The target was a bacterial DUF6434 domain-containing protein.

Target sequence (residues unprefixed): MEKFDWHKNPIDDYTIITDSYKTTQNVRRYFKSKFGESFKFDRTFMDWMKNATGLTMADAAQEWIRRQASK

Starting antibody Fv (heavy H:, light L:, each numbered sequentially): VH: EVQLVESGGGLVQPGGSLRLSCAASGYTFSKYIIHWVRQAPGKGLEWVGYNFAKSGITNYNEKFKGRFTISSDKSKNTAYLQMNSLRAEDTAVYYCSRYDSQTPREYWGQGTLVTVSS VL: DIQMTQSPSSLSASVGDRVTITCRASQAITYFLAWYQQKPGKAPKLLIYSAGFLATGVPSRFSGSGSGTDFTLTISSLQPEDFATYYCQEIFSFPYTFGQGTKVEIK

Here is the predicted structure of the unmutated complex.
């Protein structure tokens, strides 16, 4: 049984955020592919991701959208 | 062996309600997303939504305007699609499927037919 | 909603032919695209995910390419079991929409 490799495996909206999650360049590519090359993690969103075990990457994308709307 | 079996389809009058079940076996039910896809006779595929049983997260195609509710019962290894205020255009085969992102593979049920007719 | 348009709607081909099916998104979806195969009376089967990656157990004669708005599914040498309807689907934003399908028939 292979663990999901946050550095190499393709990340899509169905990808489950597990306790093995790490903010890798592959994760940054997912968000840039969704929101454009200007996407950058800030500290609060990075911390939110680390505590998002049990959510999907789609949920993370929605959370980023919510955070942008409240600015 | 991973298996998904849909049930609960049948004939229902417009305005009626029906609950579909997707019984899962052969894997840890709560760790995977179950999504629902439908296909009207002779037509293409349409995404309905999904549920992730471990967290309770559910996401929907907005088209269904609160008429459909997706849920699950971990103790029964079963996902549900509750359909209310049914219309003729809801006539379709309804599939459930499980996606595994680590060894990308989908498992699909055989589908269950819902017919909405007077 | 993102509209996914497949071309052609149907085609006829012989065993051994190279078959190309295209899918165009109404907006950029980068690489968030899947391809499915469906035979009559059966559930769909995932072929390609993330535009170009083969799903487990899918023969290497299937390949996907493209990014942005224009995507292609290629079958390098059509086999008898490949006569089916093919669908693309975007996994970019809710709702995840499918193309209308491309039916591949025996010539």
């Amino acid at each position: 049984m292979e663990k999901f490799d946050w550095h190499k495996n393709p990340i899509d909206d169905y990808t489950i955020i597990t306790d093995s999650y790490k903010t890798t360049q592959n994760v940054r590519r997912y968000f840039k592919s969704k929101f454009g090359e200007s996407f950058k993690f800030d500290r609060t969103f990075m911390d939110w991701m680390k505590n998002a075990t049990g959510l999907t990457m789609a949920d993370a994308a929605q959370e980023w959208i919510r955070r942008q709307a409240s600015k | 062996e991973v298996q998904l079996v849909e049930s609960g389809g049948g004939l229902v009058q417009p305005g009626g309600s029906l609950r579909l079940s997707c019984a899962a076996s052969g894997y840890t039910f709560s760790k995977y997303i179950i999504h629902w896809v439908r296909q009207a006779p002779g037509k293409g595929l349409e995404w309905v939504g999904y549920n992730f049983a471990k967290s309770g997260i559910t996401n929907y195609n907005e088209k269904f305007k609160g008429r459909f509710t997706i849920s699950s019962d971990k103790s029964k290894n079963t996902a549900y699609l509750q359909m209310n205020s049914l219309r003729a255009e809801d006539t379709a085969v309804y599939y459930c499927s499980r996606y595994d992102s680590q060894t990308p593979r989908e498992y699909w049920g055989q589908g269950t037919l819902v017919t909405v007719s007077s | 909603d993102i509209q996914m348009t497949q071309s052609p709607s149907s085609l006829s081909a012989s065993v051994g032919d190279r078959v190309t099916i295209t899918c165009r998104a109404s907006q950029a979806i980068t690489y968030f695209l899947a391809w499915y195969q469906q035979k009559p009376g059966k559930a769909p089967k995932l072929l390609i995910y993330s535009a170009g990656f083969l799903a487990t157990g899918v023969p290497s004669r299937f390949s996907g390419s493209g990014s942005g708005t224009d995507f292609t599914l290629t079958i390098s040498s059509l086999q008898p079991e490949d006569f089916a309807t093919y669908y693309c689907q975007e996994i970019f934003s809710f709702p995840y929409t499918f193309g209308q399908g491309t039916k591949v028939e025996i010539k």

No binding was measured, and every structure and outcome here is a computed prediction.

## Trial 1

In a word, the prediction for L:F32Y/L:Y49L was worse. L:Y32 kept the phenylalanine's contacts with D12, Y30 and S33 but lost K34. In the framework, L:Y49 had rested against P10, whereas leucine only grazed D12, perhaps forfeiting favorable aromatic-proline packing. The starting design remained the reference.

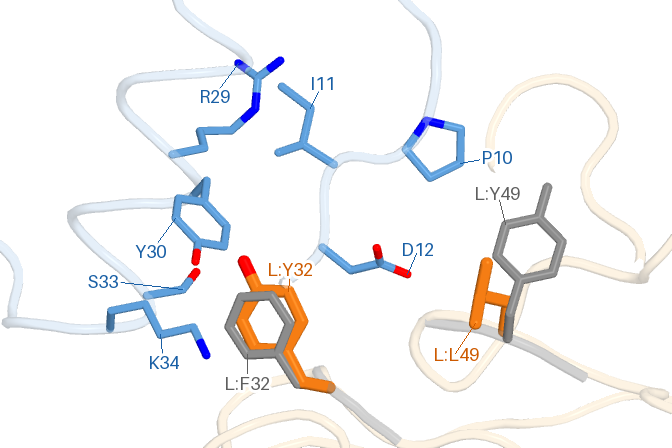
L:F32Y/L:Y49L near P10, D12, Y30 and K34, with old side chains gray, new ones orange and target residues blue. The close-ups each come from a single predicted structure, whose polar contacts are dashed; the text follows the consensus of the predictions, so the two can differ.

## Trial 2

Following H:Y99A/L:I91P, predicted binding was much weaker. Both original side chains, in CDR-H3 and CDR-L3, had pressed against the loop residue Y14, and the variant had no reliable pose. Stripping away this hydrophobic cover was a plausible cause.

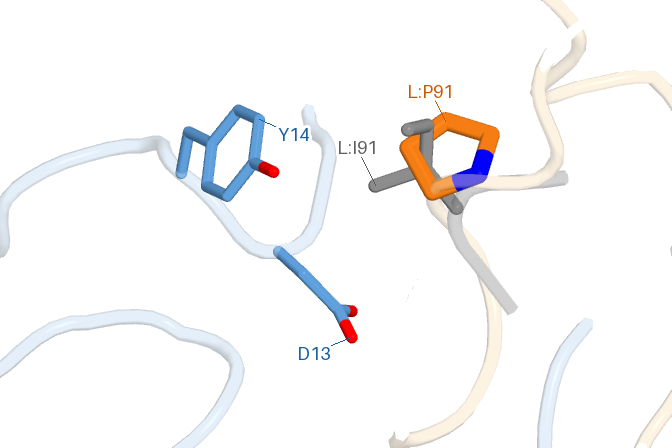
L:I91P beside D13 and Y14, overlaid on the reference pose.

## Trial 3

The H:S101Y/L:Y96W variant was expected to bind far less avidly than the reference, and could not be placed with confidence. L:Y96 had hydrogen-bonded to D13 and touched Y14, while H:S101 had skimmed F4 and T15. The missing tyrosine hydroxyl or added bulk at either site may have been responsible.

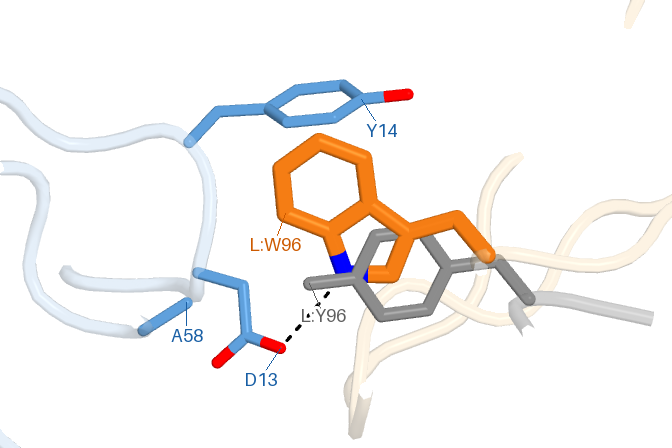
L:Y96W with D13, Y14 and A58.

## Trial 4

After H:Y50I/L:F32M, the binder showed a large loss in computed affinity. H:Y50 had contacted Y14 and hydrogen-bonded to T56; isoleucine, shorter and nonpolar, hardly reached Y14. L:M32 kept Y30 and K34 but lost D12 and S33. Packing of H:Q102 against F4 and L:F92 against K34 also disappeared.

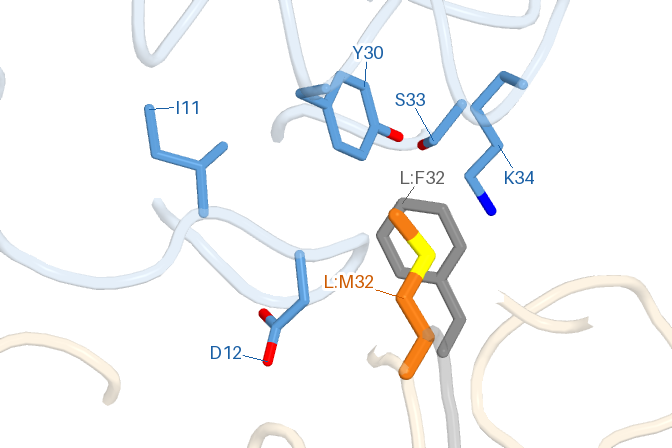
L:F32M among D12, Y30, S33 and K34.

## Trial 5

In short, H:F52M/L:I91F was predicted to be far worse. H:F52 had lain against I16 and G54, and L:I91 against Y14. No dependable pose emerged, so crowding of Y14 by the new ring was only a conjecture.

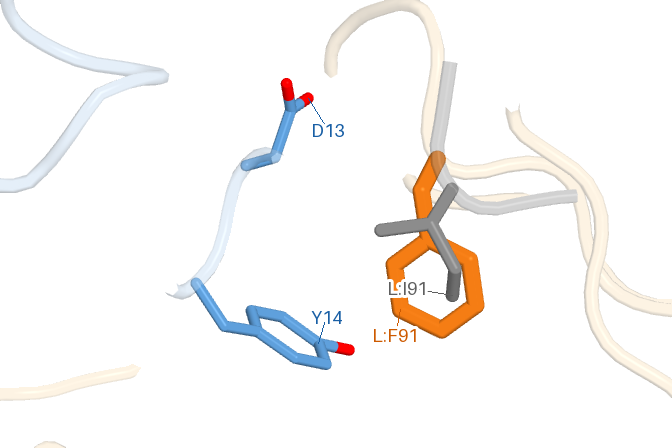
L:I91F next to D13 and Y14.

## Trial 6

Following L:T30A/L:F94R, modelled binding weakened sharply, and the binding mode became uncertain. Alanine could not reproduce the hydrogen bond from L:T30 to the S33 backbone. Arginine introduced a charge where L:F94 had merely brushed A58.

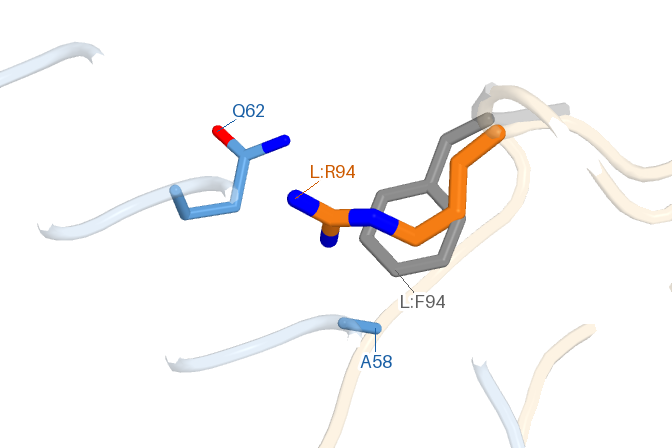
L:F94R near A58 and Q62, superimposed on the reference pose.

## Trial 7

The H:I57S/H:Q102L variant was predicted to bind more avidly, and became the reference. In CDR-H2, H:S57 traded packing against L55 for a hydrogen bond to D59. In CDR-H3, H:L102 kept F4 and also reached E2 and K3, while H:H35 newly met Y14. Either the polar bond or the broader packing could have helped.

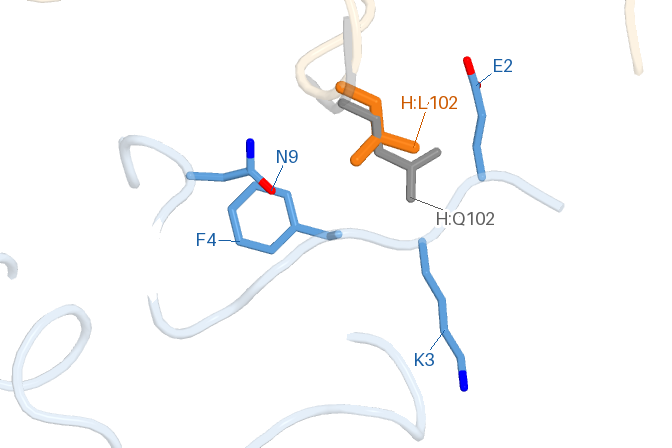
H:Q102L alongside E2, K3 and F4.

## Trial 8

After L:Y31D/L:I91T, computed affinity fell steeply, with no trustworthy pose. L:Y31 had leaned on S33 and L:I91 on Y14. Both replacements were smaller and more polar, and probably covered these residues poorly.

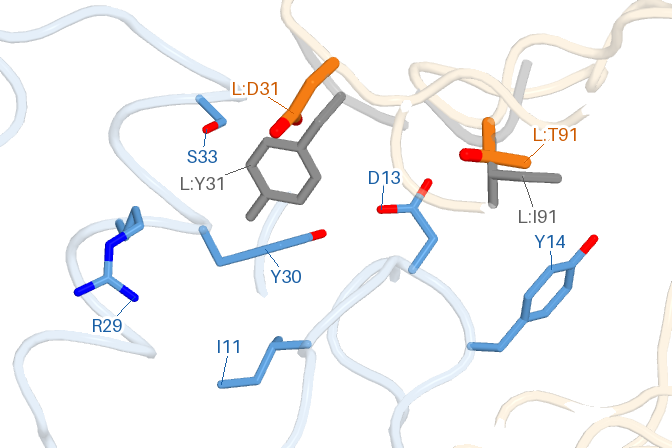
L:Y31D/L:I91T with D13, Y14, Y30 and S33.

## Trial 9

The predicted verdict on H:Y99K/L:Y49F was much worse. Both positions kept their partners, Y14 and P10 respectively. H:K54 gained contact with G54, and L:T30 lost its bond to the S33 backbone. These modest shifts did not explain so large a drop.

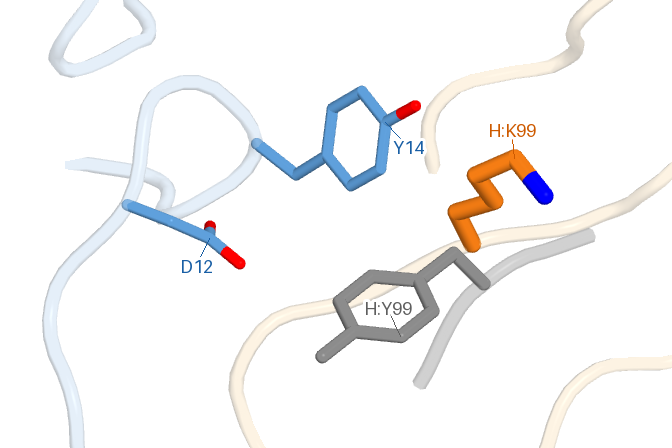
H:Y99K beside D12 and Y14.

## Trial 10

Following H:S57P/L:Y31W, the binder was expected to bind far more weakly. Proline replaced the D59 hydrogen bond with packing against L55 and D59, while L:W31 still touched S33. H:I33 lost I16, and H:S55 lost its bond to the G54 backbone, possibly because proline reshaped CDR-H2.

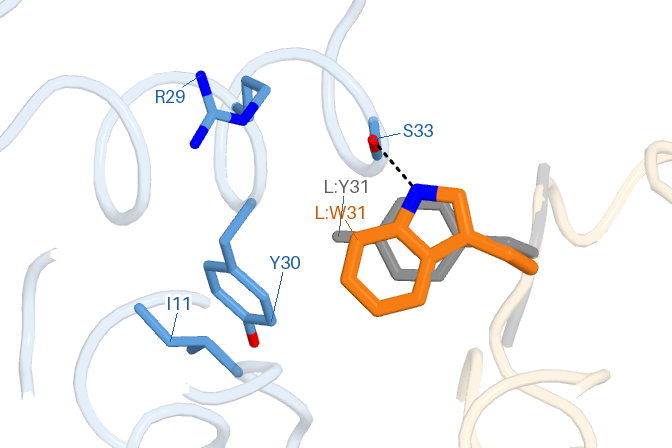
L:Y31W near I11, R29, Y30 and S33.

## Trial 11

The H:F52G/H:S57I variant was modelled as binding more avidly, and became the reference, retaining H:L102. Glycine gave up the contacts with I16 and G54, while the restored H:I57 nestled against L55 and D59 in place of serine's hydrogen bond.

H:Y50 switched its hydrogen bond from T56 to D59, H:S101 gained T15, and L:I91 gained D13. H:I33 lost Y14, and H:S55 its bond to G54. Removing the ring may have let the interface resettle.

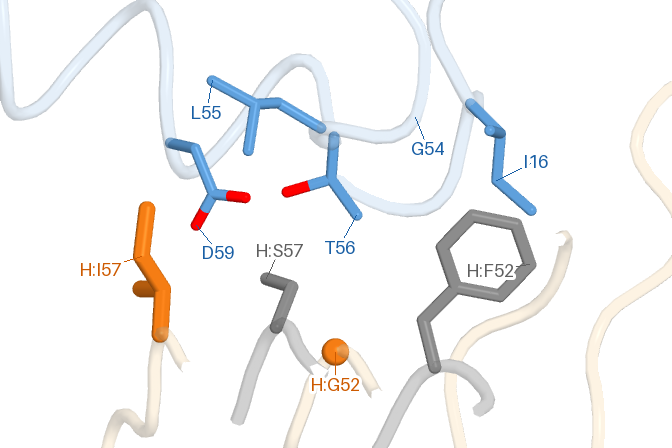
H:F52G/H:S57I with I16, G54, L55 and D59.

## Trial 12

After H:Y50F/L:T30L, predicted affinity dropped heavily, and no convincing complex formed. Phenylalanine lacked the hydroxyl that H:Y50 had offered D59, and leucine enlarged a small polar residue touching S33. Their effects could not be separated.

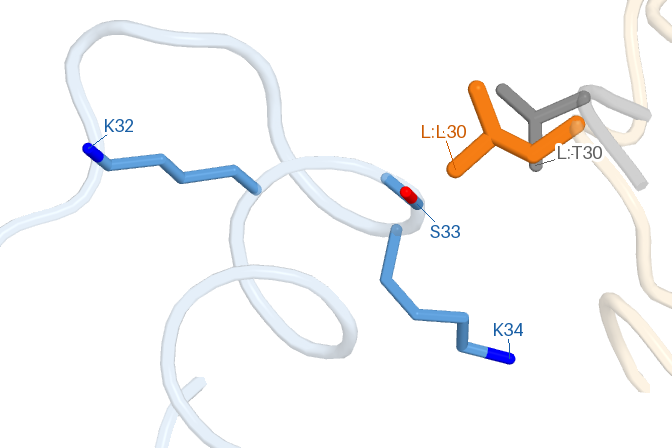
L:T30L by K32, S33 and K34, laid onto the reference pose.

## Trial 13

In a word, the prediction for H:S101G/L:T30S was neutral. Glycine lost T15 and a hydrogen bond to the I16 backbone, and now only grazed F4. In possible compensation, L:S30 hydrogen-bonded to S33 where threonine had simply packed, L:Y31 bonded to the I11 backbone, and L:S50 met P10. Neither mutation was kept.

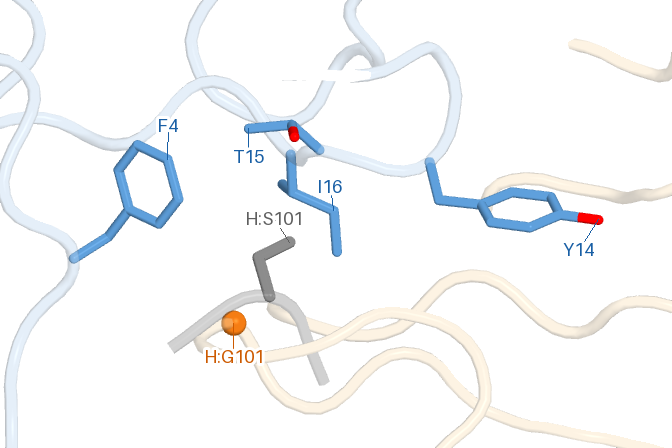
H:S101G near F4, T15 and I16.

## Trial 14

Following L:F32Y/L:Y96E, computed binding was far weaker, without a credible pose. L:F32 had spanned D12, Y30, S33 and K34, and L:Y96 had engaged D13 and Y14. Since the trial 1 variant also carried L:F32Y and suffered less, suspicion fell on glutamate, which D13 could repel.

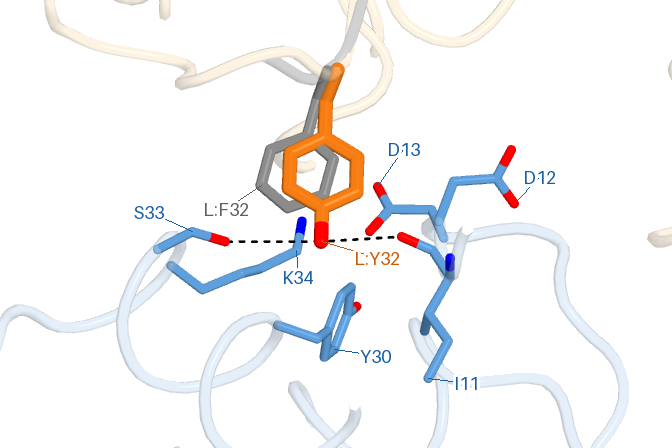
L:F32Y among D12, Y30, S33 and K34.

## Trial 15

The H:S55D/L:I91D variant was expected to bind much less avidly. H:S55 had scarcely reached L55, and aspartate found no stable partner. L:D91 kept Y14 and made a backbone hydrogen bond to K34 but lost D13, while H:S101 lost T15. A carboxylate near D13 was again a plausible liability.

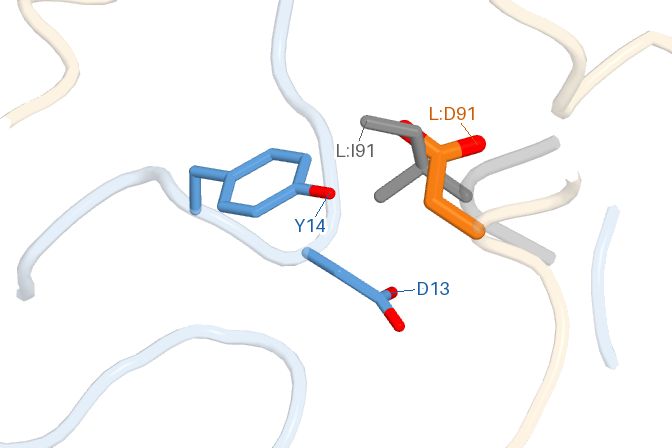
L:I91D beside D13 and Y14.

## Trial 16

After H:I57L/H:Y99W, the binder showed a loss in predicted affinity. H:L57 kept D59 but lost L55, and H:W99 still lay against Y14. New hydrogen bonds from H:Y50 to T56 and H:N59 to D59 apparently could not offset a poorer fit.

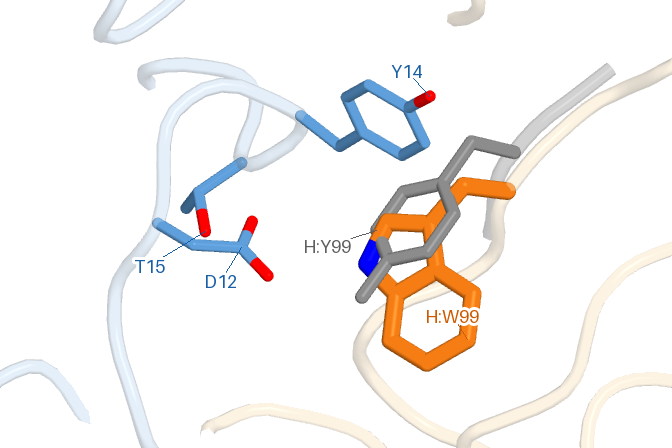
H:Y99W with D12, Y14 and T15.

## Trial 17

Summed up in a word, H:I33P/H:L102Q was predicted to be better, and it became the reference. In CDR-H1, H:P33 kept I16 and T56. The restored H:Q102 held F4 but released E2 and K3. L:Y31 gained a bond to the I11 backbone, L:S50 reached P10, and L:F94 left A58. Proline may have stiffened its loop favorably, though the contacts did not establish this.

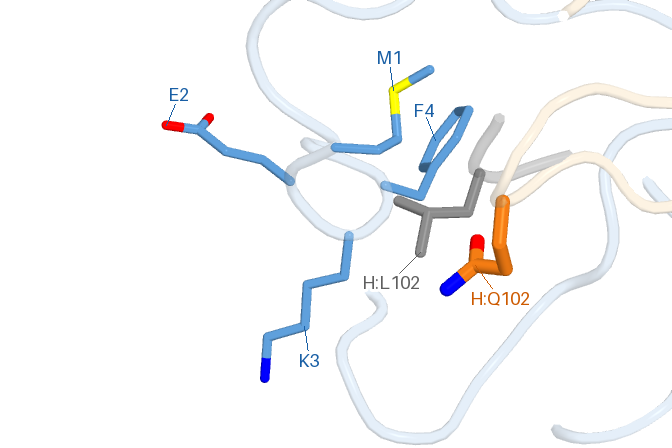
H:L102Q alongside E2, K3 and F4.

## Final design

The best design overall came from trial 17: VH: EVQLVESGGGLVQPGGSLRLSCAASGYTFSKYPIHWVRQAPGKGLEWVGYNGAKSGITNYNEKFKGRFTISSDKSKNTAYLQMNSLRAEDTAVYYCSRYDSQTPREYWGQGTLVTVSS VL: DIQMTQSPSSLSASVGDRVTITCRASQAITYFLAWYQQKPGKAPKLLIYSAGFLATGVPSRFSGSGSGTDFTLTISSLQPEDFATYYCQEIFSFPYTFGQGTKVEIK

Its modelled interface was confident, and its predicted binding far better than the start's. Both trial 7 mutations had reverted, so the net gain belonged to H:I33P/H:F52G, neither of which was tested alone.

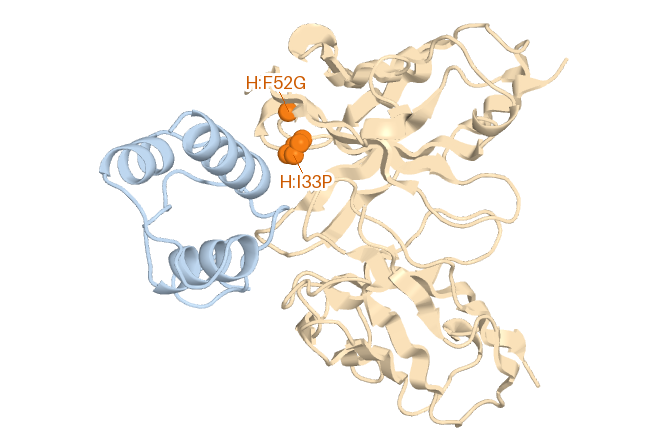
The final complex, with the target pale blue, the binder pale orange and the changes H:I33P/H:F52G as orange spheres.

## What the predictions favored

The predictions favored a binder centered on the target's D13 and Y14. H:Y99, H:H35, L:I91 and L:Y96 surrounded Y14 with rings and a branched aliphatic side chain, while the tyrosines L:Y96 and H:Y50 hydrogen-bonded to the acidic D13 and D59.

Around that core, aromatics were preferred: L:Y31, L:F32 and L:F92 along the helix bearing S33 and K34, and L:Y49 against P10. Isoleucine at H:57 covered L55 and D59, and proline at H:33 with glycine at H:52 outperformed the larger originals. A small hydroxyl side chain suited L:30, while H:101 and H:102 tolerated some variation.

Because mutations came in pairs, individual liabilities remained inferences. The predictions argued against placing acids near D13, resizing L:I91, replacing H:Y99, or removing the hydroxyls of H:Y50 and L:Y96.